Changing an antibody against a Glossina DUF4777 protein

The target is a DUF4777 domain-containing protein from Glossina, the tsetse fly, and the sequence used may be just one domain of it.

Target sequence: MPVKVSKQIKDVVMRSLKELREPASYAVIVNHIADKTGIHPEVITMWTPRALNTFIQHGFVEKIEDKYQLAQSGRDAQASSDRS

The binder is an antibody Fv with a heavy chain (HC) and a light chain (LC). Numbering is sequential along each chain, and residues without an HC or LC label belong to the target.

Starting design: VH: QVQLVQSGAEVKKPGASVKVSCKASGYTSPNDFVSWVRQAPGQGIEWMGWILESLGLINYAQKVQGRVTMTTDRSTSTAYMDLRSLRSDDTAVYYCARLSRYYDSSTRKYKYMSVWGQGTTVTVSS VL: DVVMTQSPLSLPVTLGQPASISCRSSQSPPHSDGNTGFNWFQQRPGQSPRRLIYKVSTRDSGVPDRFSGSGSGTDFTLKISRVEAEDVGFYYCMQLGSDPDTFGGGTKVEIK

This is the structural model for those sequences.
Amino acid sequence: MPVKVSKQIKDVVMRSLKELREPASYAVIVNHIADKTGIHPEVITMWTPRALNTFIQHGFVEKIEDKYQLAQSGRDAQASSDRS
Amino acid sequence: QVQLVQSGAEVKKPGASVKVSCKASGYTSPNDFVSWVRQAPGQGIEWMGWILESLGLINYAQKVQGRVTMTTDRSTSTAYMDLRSLRSDDTAVYYCARLSRYYDSSTRKYKYMSVWGQGTTVTVSS
Amino acid sequence: DVVMTQSPLSLPVTLGQPASISCRSSQSPPHSDGNTGFNWFQQRPGQSPRRLIYKVSTRDSGVPDRFSGSGSGTDFTLKISRVEAEDVGFYYCMQLGSDPDTFGGGTKVEIK
Repeated sequence: MPVKVSKQIKDVVMRSLKELREPASYAVIVNHIADKTGIHPEVITMWTPRALNTFIQHGFVEKIEDKYQLAQSGRDAQASSDRS
Repeated sequence: QVQLVQSGAEVKKPGASVKVSCKASGYTSPNDFVSWVRQAPGQGIEWMGWILESLGLINYAQKVQGRVTMTTDRSTSTAYMDLRSLRSDDTAVYYCARLSRYYDSSTRKYKYMSVWGQGTTVTVSS
Repeated sequence: DVVMTQSPLSLPVTLGQPASISCRSSQSPPHSDGNTGFNWFQQRPGQSPRRLIYKVSTRDSGVPDRFSGSGSGTDFTLKISRVEAEDVGFYYCMQLGSDPDTFGGGTKVEIK
């Protein structure tokens, strides 16, 4: 089986996007995950593009030029969660 | 500096198993990415699989799927690769490698390293 | 699987001259500003592989600055600005942006 885009990987990438709170380049996302997890950034690059593409295909994330951000539905969910 | 020391050469018959160890002398972390590759005589490098303990993730090359088990033991800082049902085309030098992040207190910065073991020759012959 | 095709297979070089090794992937790994999982390894005679470059263009610790990596899409290049005697050996490209990780077939660098 190829590298699974497991729930754990998806959660880590999604958490990074939520914590950054603004559009972020791929490099910024990778470095943020590396800082938070302690995992080598080269390893993070194995998964992050697939997770981001999956999120884009499902409408959770949008890519504008070279930056990624939560789509409107994801930003709405984050705003609701922040109030909790 | 981290060094990886692998177990010694092994001669096996077809159908047997081999367990190669890869002991780290120095700082290791469950966040380390441990990878195994092999190199058959006169050939290039072939990836076999990797393990990332902190996320509970393991991935094996399709060619060896079902015959290989990769584990780690944090108490001894040792990684293991167990290859079963050996065939003559499993004859190779097996290498472990670690990709890790460590904190350098003297510079107060995180640094990254890639370290390889010295290799373990496994010969499978009848 | 992503197939990595290196060229040339053998590269005779003159000391002090530049050398260039190409690697083409059968699929474009996820592209980025150098955060693509694309590595170059050196294997000197009788030694284990050593990583030179990761993320397309980032030199690993202790790698001399005469080594540089570049590329995007499906085409990647390792350059040695001035070949030294200790640079003899095999060079392999590797991608890990798509599972499974795959290596190129290798390029033998030798002094002519």

The site is mostly helical. A loop from G38 to H40 leads into a helix carrying acidic E42 and hydrophobic V43, M46 and W47. Every structure and binding verdict here comes from computation, with nothing measured by experiment. Each round is compared with the parent, the best design up to that point.

Round 1. Does HC N31G weaken the interaction with the target?

Prediction: Yes, it weakens it. In the parent, HC N31 in CDR-H1 hydrogen-bonds to the T37 backbone and rests against G38 and I39. Glycine has no side chain to offer and may also loosen the loop. The variant cannot be placed reliably, and the parent stays.

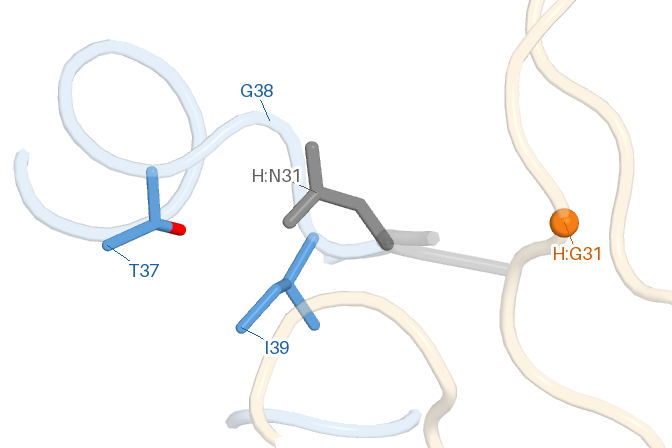
HC N31G laid onto the parent's pose near T37, G38 and I39, with the old side chain gray, the new residue orange and target residues blue. Throughout, dashed lines are the polar contacts of just the one model drawn; the text counts only contacts that most of the models share.

Round 2. In which direction, if any, does HC Y112I move binding?

Prediction: Sharply downward. HC Y112 in CDR-H3 lies against H40 and P41, both good partners for a flat aromatic ring. Branched isoleucine probably cannot cover the same surface, though no dependable pose emerges to show this. The change is dropped.

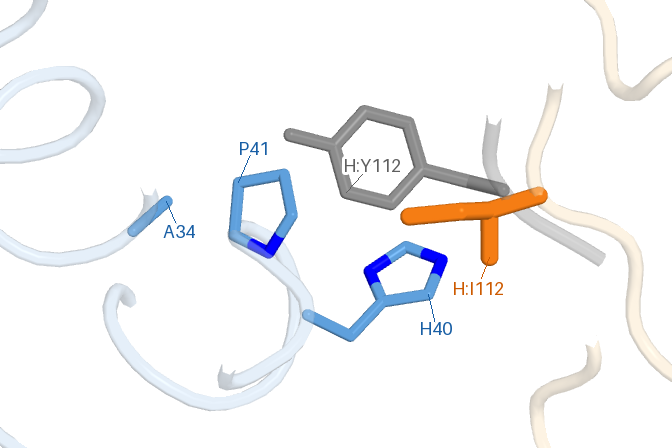
HC Y112I laid onto the parent's pose near A34, H40 and P41.

Round 3. Is HC L99F harmful or helpful?

Prediction: Very harmful, apparently. HC L99 in CDR-H3 touches H40. Phenylalanine is also hydrophobic, but larger and more rigid. The variant's position on the target is uncertain, so contacts cannot explain the loss. The parent stays.

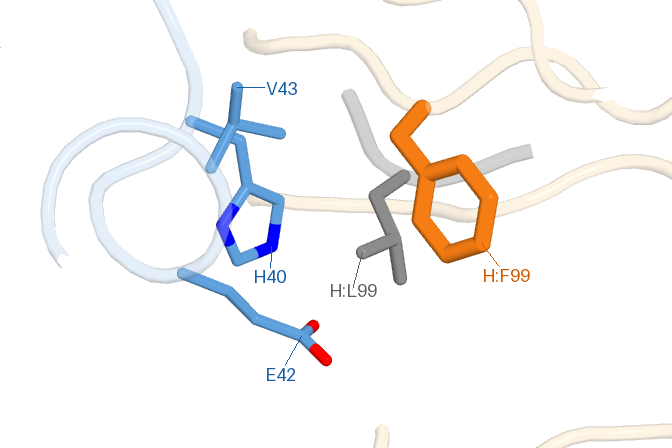
HC L99F with H40, E42 and V43.

Round 4. Where does LC S98P/D101S stand relative to the parent?

Prediction: Ahead of it. Both positions are in CDR-L3. LC 98 only grazes R50 before and after, and LC 101 has no lasting target contact either way. Elsewhere, HC L55 loses touch with W47. These contacts do not explain the gain. Proline may stiffen the loop and serine removes a charge, but neither can be credited separately. This variant becomes the parent.

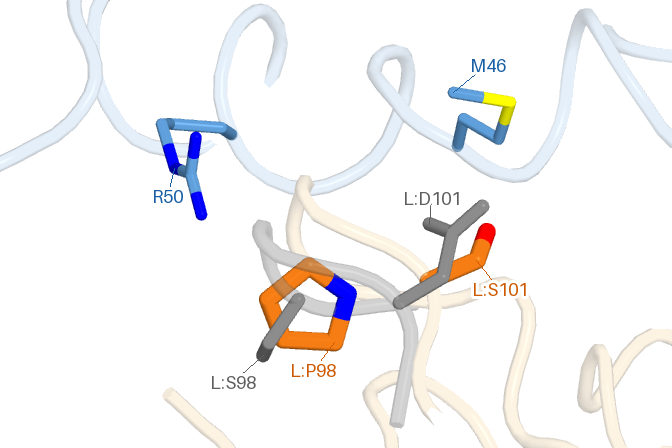
LC S98P/D101S with M46 and R50.

Round 5. What is the net effect of HC L99Y on binding?

Prediction: A net gain. Tyrosine keeps the contacts that leucine now makes with H40 and V43, while HC L57 gains Q8 and LC D99 gains M46. Its hydroxyl may suit the polar surroundings of H40 better than phenylalanine's bare ring. However, no hydrogen bond from it is seen, and phenylalanine was tried on a different parent. HC Y99 is carried forward.

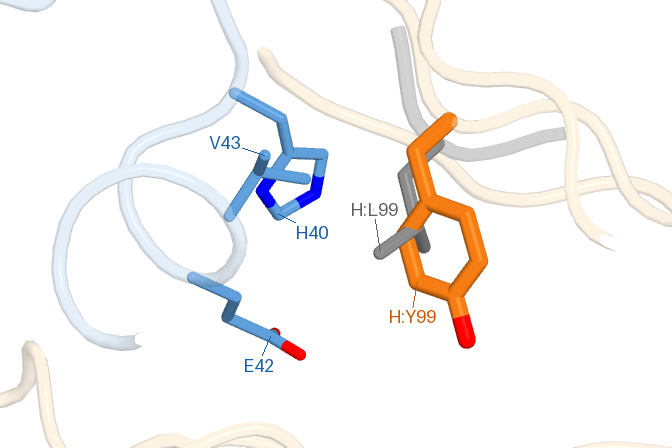
HC L99Y with H40, E42 and V43.

Round 6. After HC F33V/LC G97D, does the binder attach better than before?

Prediction: No, it attaches far less well, and has no trustworthy pose. HC F33 in CDR-H1 covers V43 and M46, while LC G97 in CDR-L3 skims T45, M46 and W47. Valine offers less hydrophobic surface, and aspartate brings charge beside a largely nonpolar patch. Either could be responsible, and both are discarded.

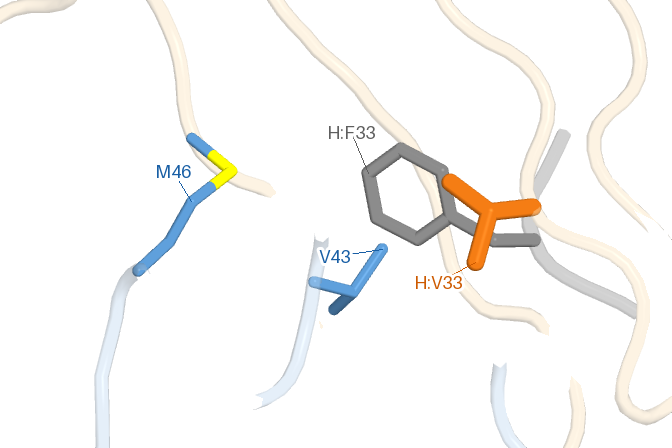
HC F33V with V43 and M46.

Round 7. Does LC G97S weaken the interaction?

Prediction: Yes, greatly. Serine makes only glancing contact with T45, M46 and P49. The interface shifts: LC D33 gains a hydrogen bond to the A27 backbone, but HC Y99 loses V43, HC L57 loses Q8 and LC D99 loses M46. The loop may need glycine's small size or backbone freedom. The parent stays.

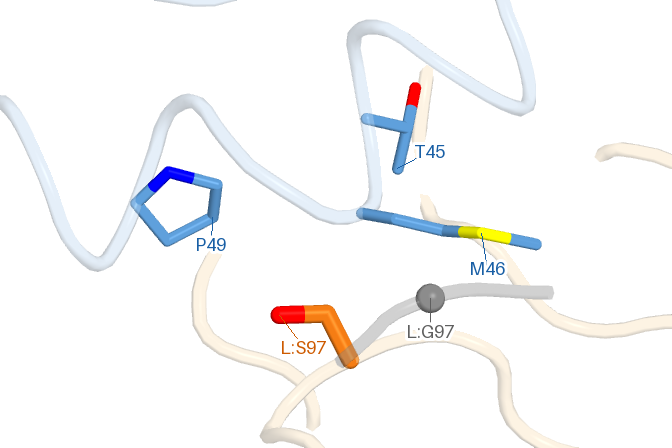
LC G97S with T45, M46 and P49.

Round 8. Which way does binding go with HC L55F?

Prediction: Steeply downward. HC L55 in CDR-H2 meets V12 and I39, and phenylalanine adds Q8 and I9. Yet the three contacts lost in round 7 disappear again. The larger ring may tilt the binder, trading fit elsewhere for local contact. Leucine is kept.

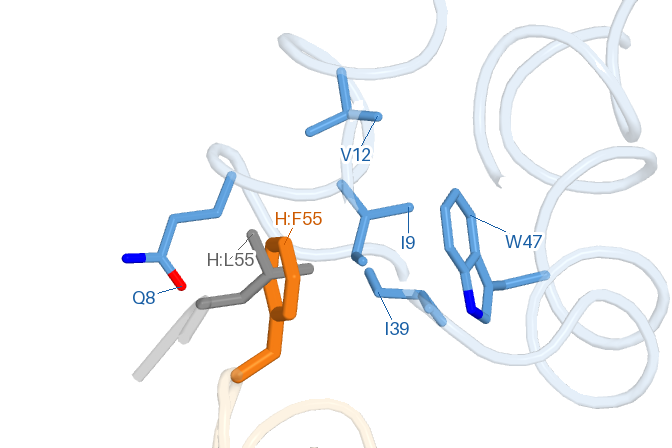
HC L55F with Q8, I9, V12, I39 and W47.

Round 9. Does LC L96N help or harm?

Prediction: It appears to do great harm. LC L96 in CDR-L3 sits against E42 and M46, and its backbone hydrogen-bonds to T45. Asparagine is similar in size but polar, probably a poor partner for methionine. No convincing pose is found, and the change is dropped.

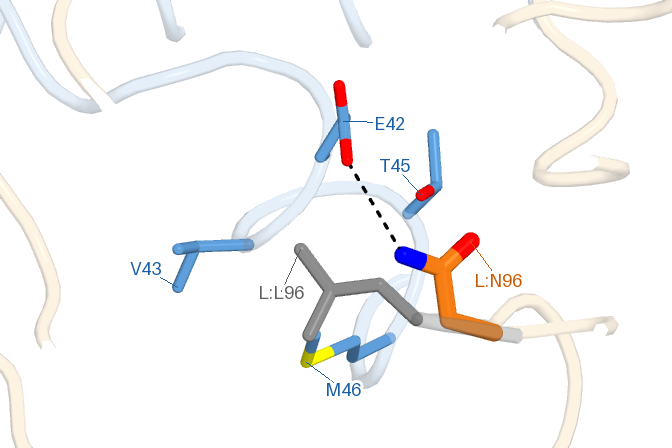
LC L96N with E42, V43, T45 and M46.

Round 10. How does LC G97L compare with the parent?

Prediction: It falls far behind. Leucine reaches P49, but LC P30 loses that same contact. HC F33 gives up M46 while gaining H40 and E42, and HC Y99 loses V43. Since serine also fares badly, the likely trouble is having any side chain here. Glycine stays.

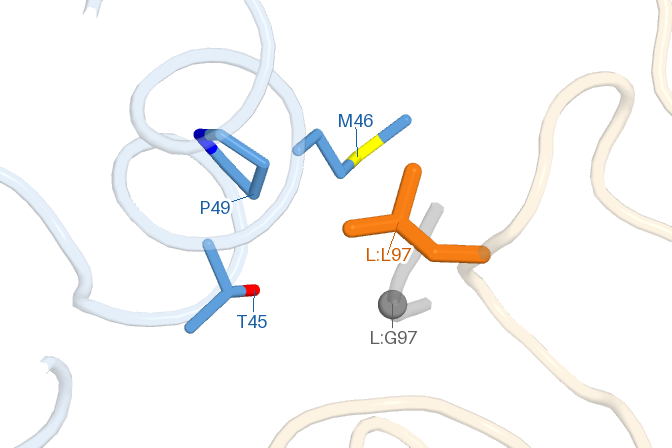
LC G97L with T45, M46 and P49, the parent laid onto the variant's pose.

Round 11. What does HC M113E do to binding overall?

Prediction: It brings a net gain. This CDR-H3 position only brushes H40, as methionine or as glutamate. The new contact is elsewhere, a hydrogen bond from the backbone of LC N35 in CDR-L1 to T45. An acid may be welcome near histidine, or may help seat the loop, but no direct bond shows why. This variant becomes the parent.

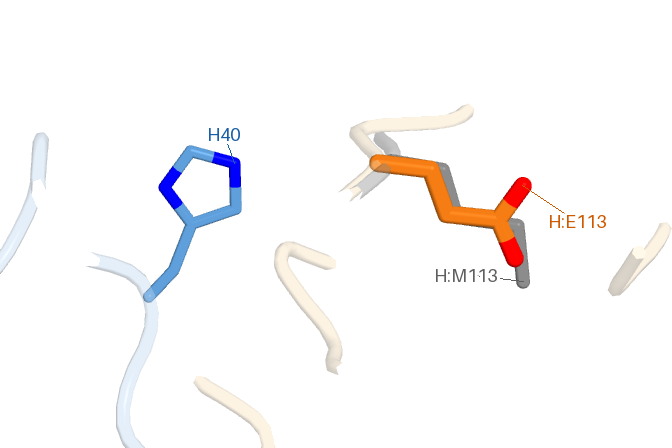
HC M113E with H40.

Round 12. Does the binder hold on better after HC S100I/Y112A?

Prediction: No, far less well. HC S100 in CDR-H3 is just within reach of H40. HC Y112 lies against H40 and P41 and now also hydrogen-bonds to the A34 backbone. The variant's pose is unresolved. Losing the tyrosine is a plausible cause, given round 2, but the bulkier isoleucine may contribute. Neither change is kept.

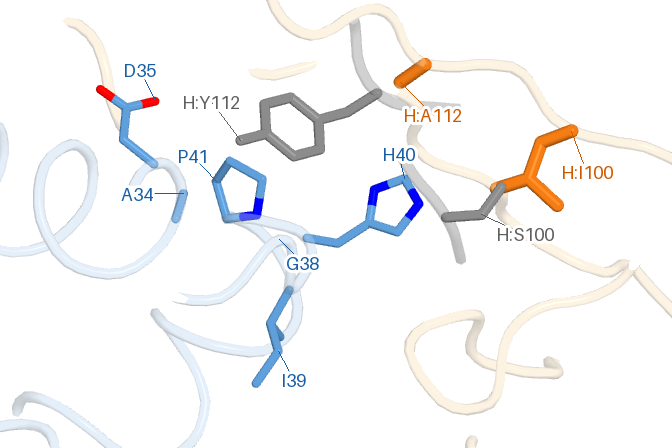
HC S100I/Y112A with A34, D35, G38, I39, H40 and P41.

Round 13. Is the interaction weakened by HC E113L?

Prediction: Yes, it is weakened. Leucine has the same slight contact with H40, but hydrogen bonds vanish between HC Y112 and A34, and from LC N35 to the target's N31 and T45. Glutamate outperforms both methionine and leucine, suggesting that a polar or acidic residue here supports the pose indirectly. It stays.

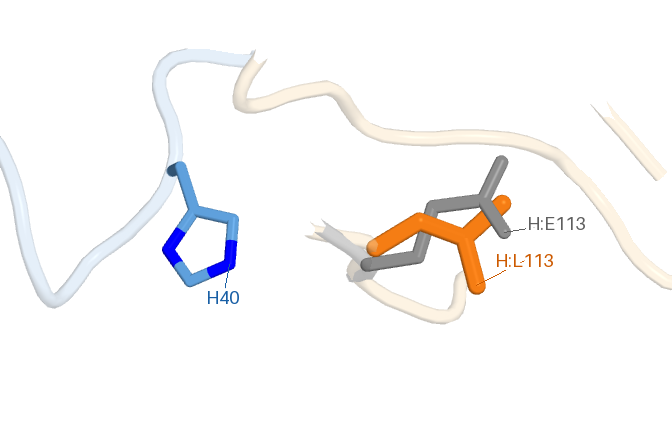
HC E113L with H40.

Round 14. In which direction does HC L52V/LC G37Y shift binding?

Prediction: Far downward, with no reliable placement on the target. HC L52 in CDR-H2 leans on W47, and LC G37 in CDR-L1 lightly touches E42 and T45. Valine may fall short of the tryptophan, or tyrosine may crowd the helix. The two effects cannot be separated, and the parent stays.

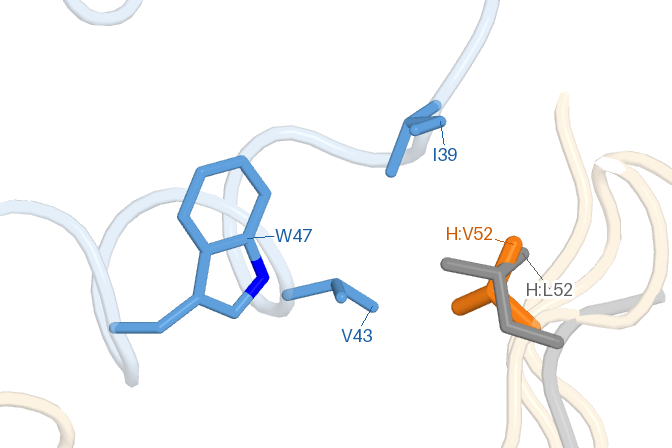
HC L52V with I39, V43 and W47.

Round 15. Is LC Y54L/L96F helpful or harmful?

Prediction: Strongly harmful, it seems. LC 54, a framework position, still touches E42 as leucine. Phenylalanine at LC 96 keeps E42 and M46 but loses the parent's contact with V43. HC Y99 loses H40 and V43, and HC F33 loses M46. The added ring may disturb the central fit, though neither change is tested alone. Both are dropped.

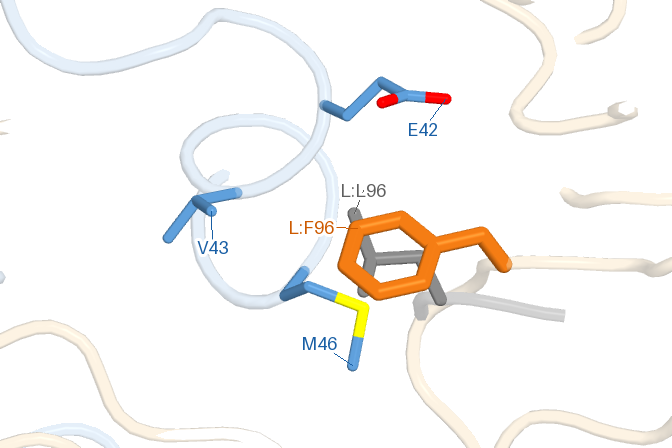
LC L96F with E42, V43 and M46.

Round 16. Where does HC Y99H/LC L96Y stand against the parent?

Prediction: Far behind. The smaller histidine at HC 99 loses V43 and scarcely meets H40. Tyrosine at LC 96 keeps E42 and M46 but trades V43 for T45. The hydrogen bonds lost in round 13 vanish again. Both positions withdraw from V43, so either could account for the drop. The parent stays.

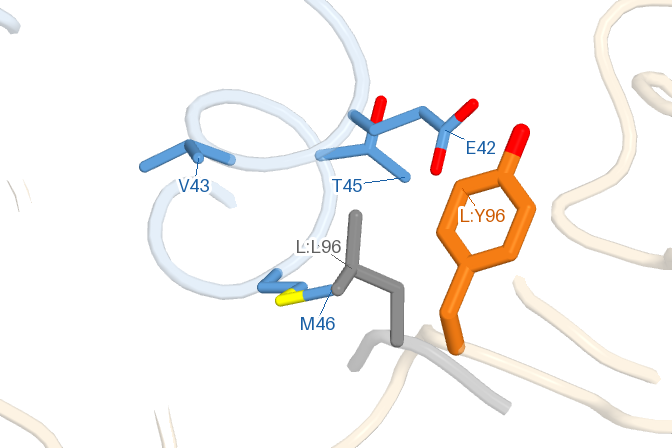
LC L96Y with E42, V43, T45 and M46.

Round 17. What is the net effect of HC Y99W/R101K?

Prediction: A large net loss. Tryptophan keeps H40 and V43. HC R101 in CDR-H3 hydrogen-bonds to the D35 backbone and lies against G38, whereas lysine loses the bond and only grazes G38. LC N35 also loses its bond to T45. Arginine's reach and broad bonding group may matter beyond its charge, but tryptophan's bulk could also be to blame. Neither is kept.

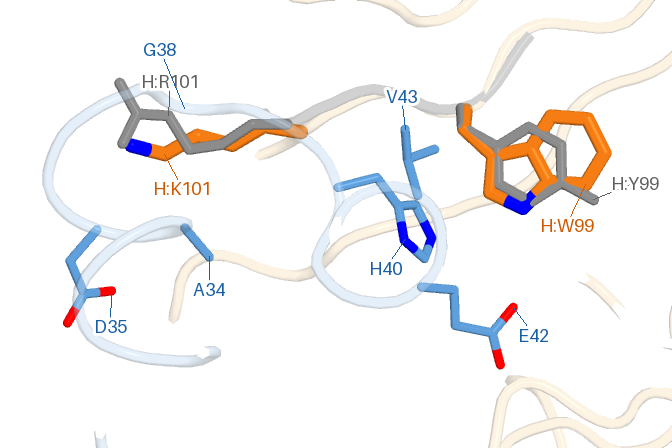
HC Y99W/R101K with A34, D35, G38, H40, E42 and V43.

Round 18. After LC Y54N, does the binder attach better?

Prediction: No, about as before. Tyrosine's contact with E42 disappears, asparagine makes no steady contact of its own, and HC N31 picks up G38. The ring seems dispensable, perhaps because other LC residues also engage E42. The parent stays.

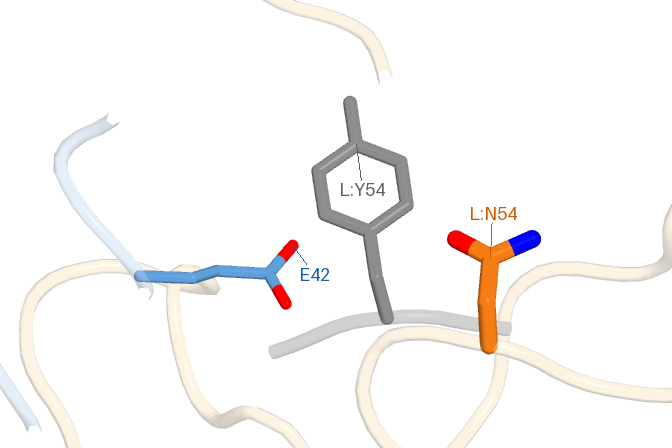
LC Y54N with E42.

The best design is the one from round 11, carrying HC L99Y/M113E and LC S98P/D101S. It is predicted to bind far better than the starting design, with moderate confidence in the modelled interface.

Final design: VH: QVQLVQSGAEVKKPGASVKVSCKASGYTSPNDFVSWVRQAPGQGIEWMGWILESLGLINYAQKVQGRVTMTTDRSTSTAYMDLRSLRSDDTAVYYCARYSRYYDSSTRKYKYESVWGQGTTVTVSS VL: DVVMTQSPLSLPVTLGQPASISCRSSQSPPHSDGNTGFNWFQQRPGQSPRRLIYKVSTRDSGVPDRFSGSGSGTDFTLKISRVEAEDVGFYYCMQLGPDPSTFGGGTKVEIK

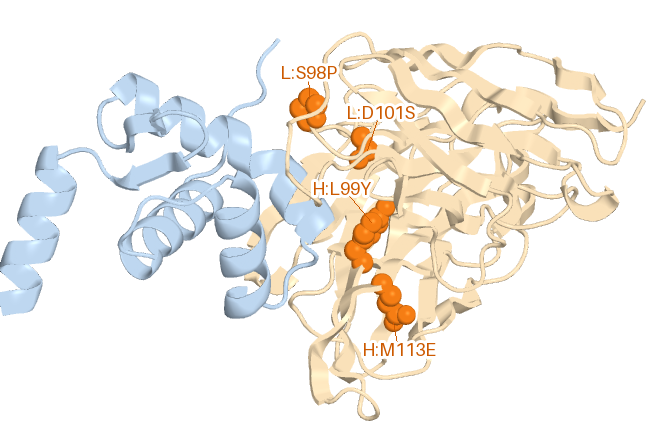
The whole final complex, with the target pale blue, the binder pale orange and side chains that differ from the start as orange spheres.

For this target, the predictions favor a binder centered on H40 to W47. They favor tyrosines at HC 99 and HC 112 beside H40, with glutamate at nearby HC 113. V43, M46 and W47 are covered by hydrophobic HC F33, HC W50, HC L52 and LC L96, though only LC L96 was changed alone. E42 forms a salt bridge with LC R51 and a hydrogen bond with LC N39, both untested, while the ring at LC 54 appears optional. The best design also keeps HC N31 and HC R101 bonded to the backbone at T37 and D35, and carries LC P98 and S101 as a pair.

The predictions argue against any side chain at LC 97, phenylalanine at HC 55 or HC 99, asparagine at LC 96, and stripping away HC N31's side chain or HC Y112's ring. Extra local contact is no guarantee of better predicted binding when the fit around V43 and M46 suffers.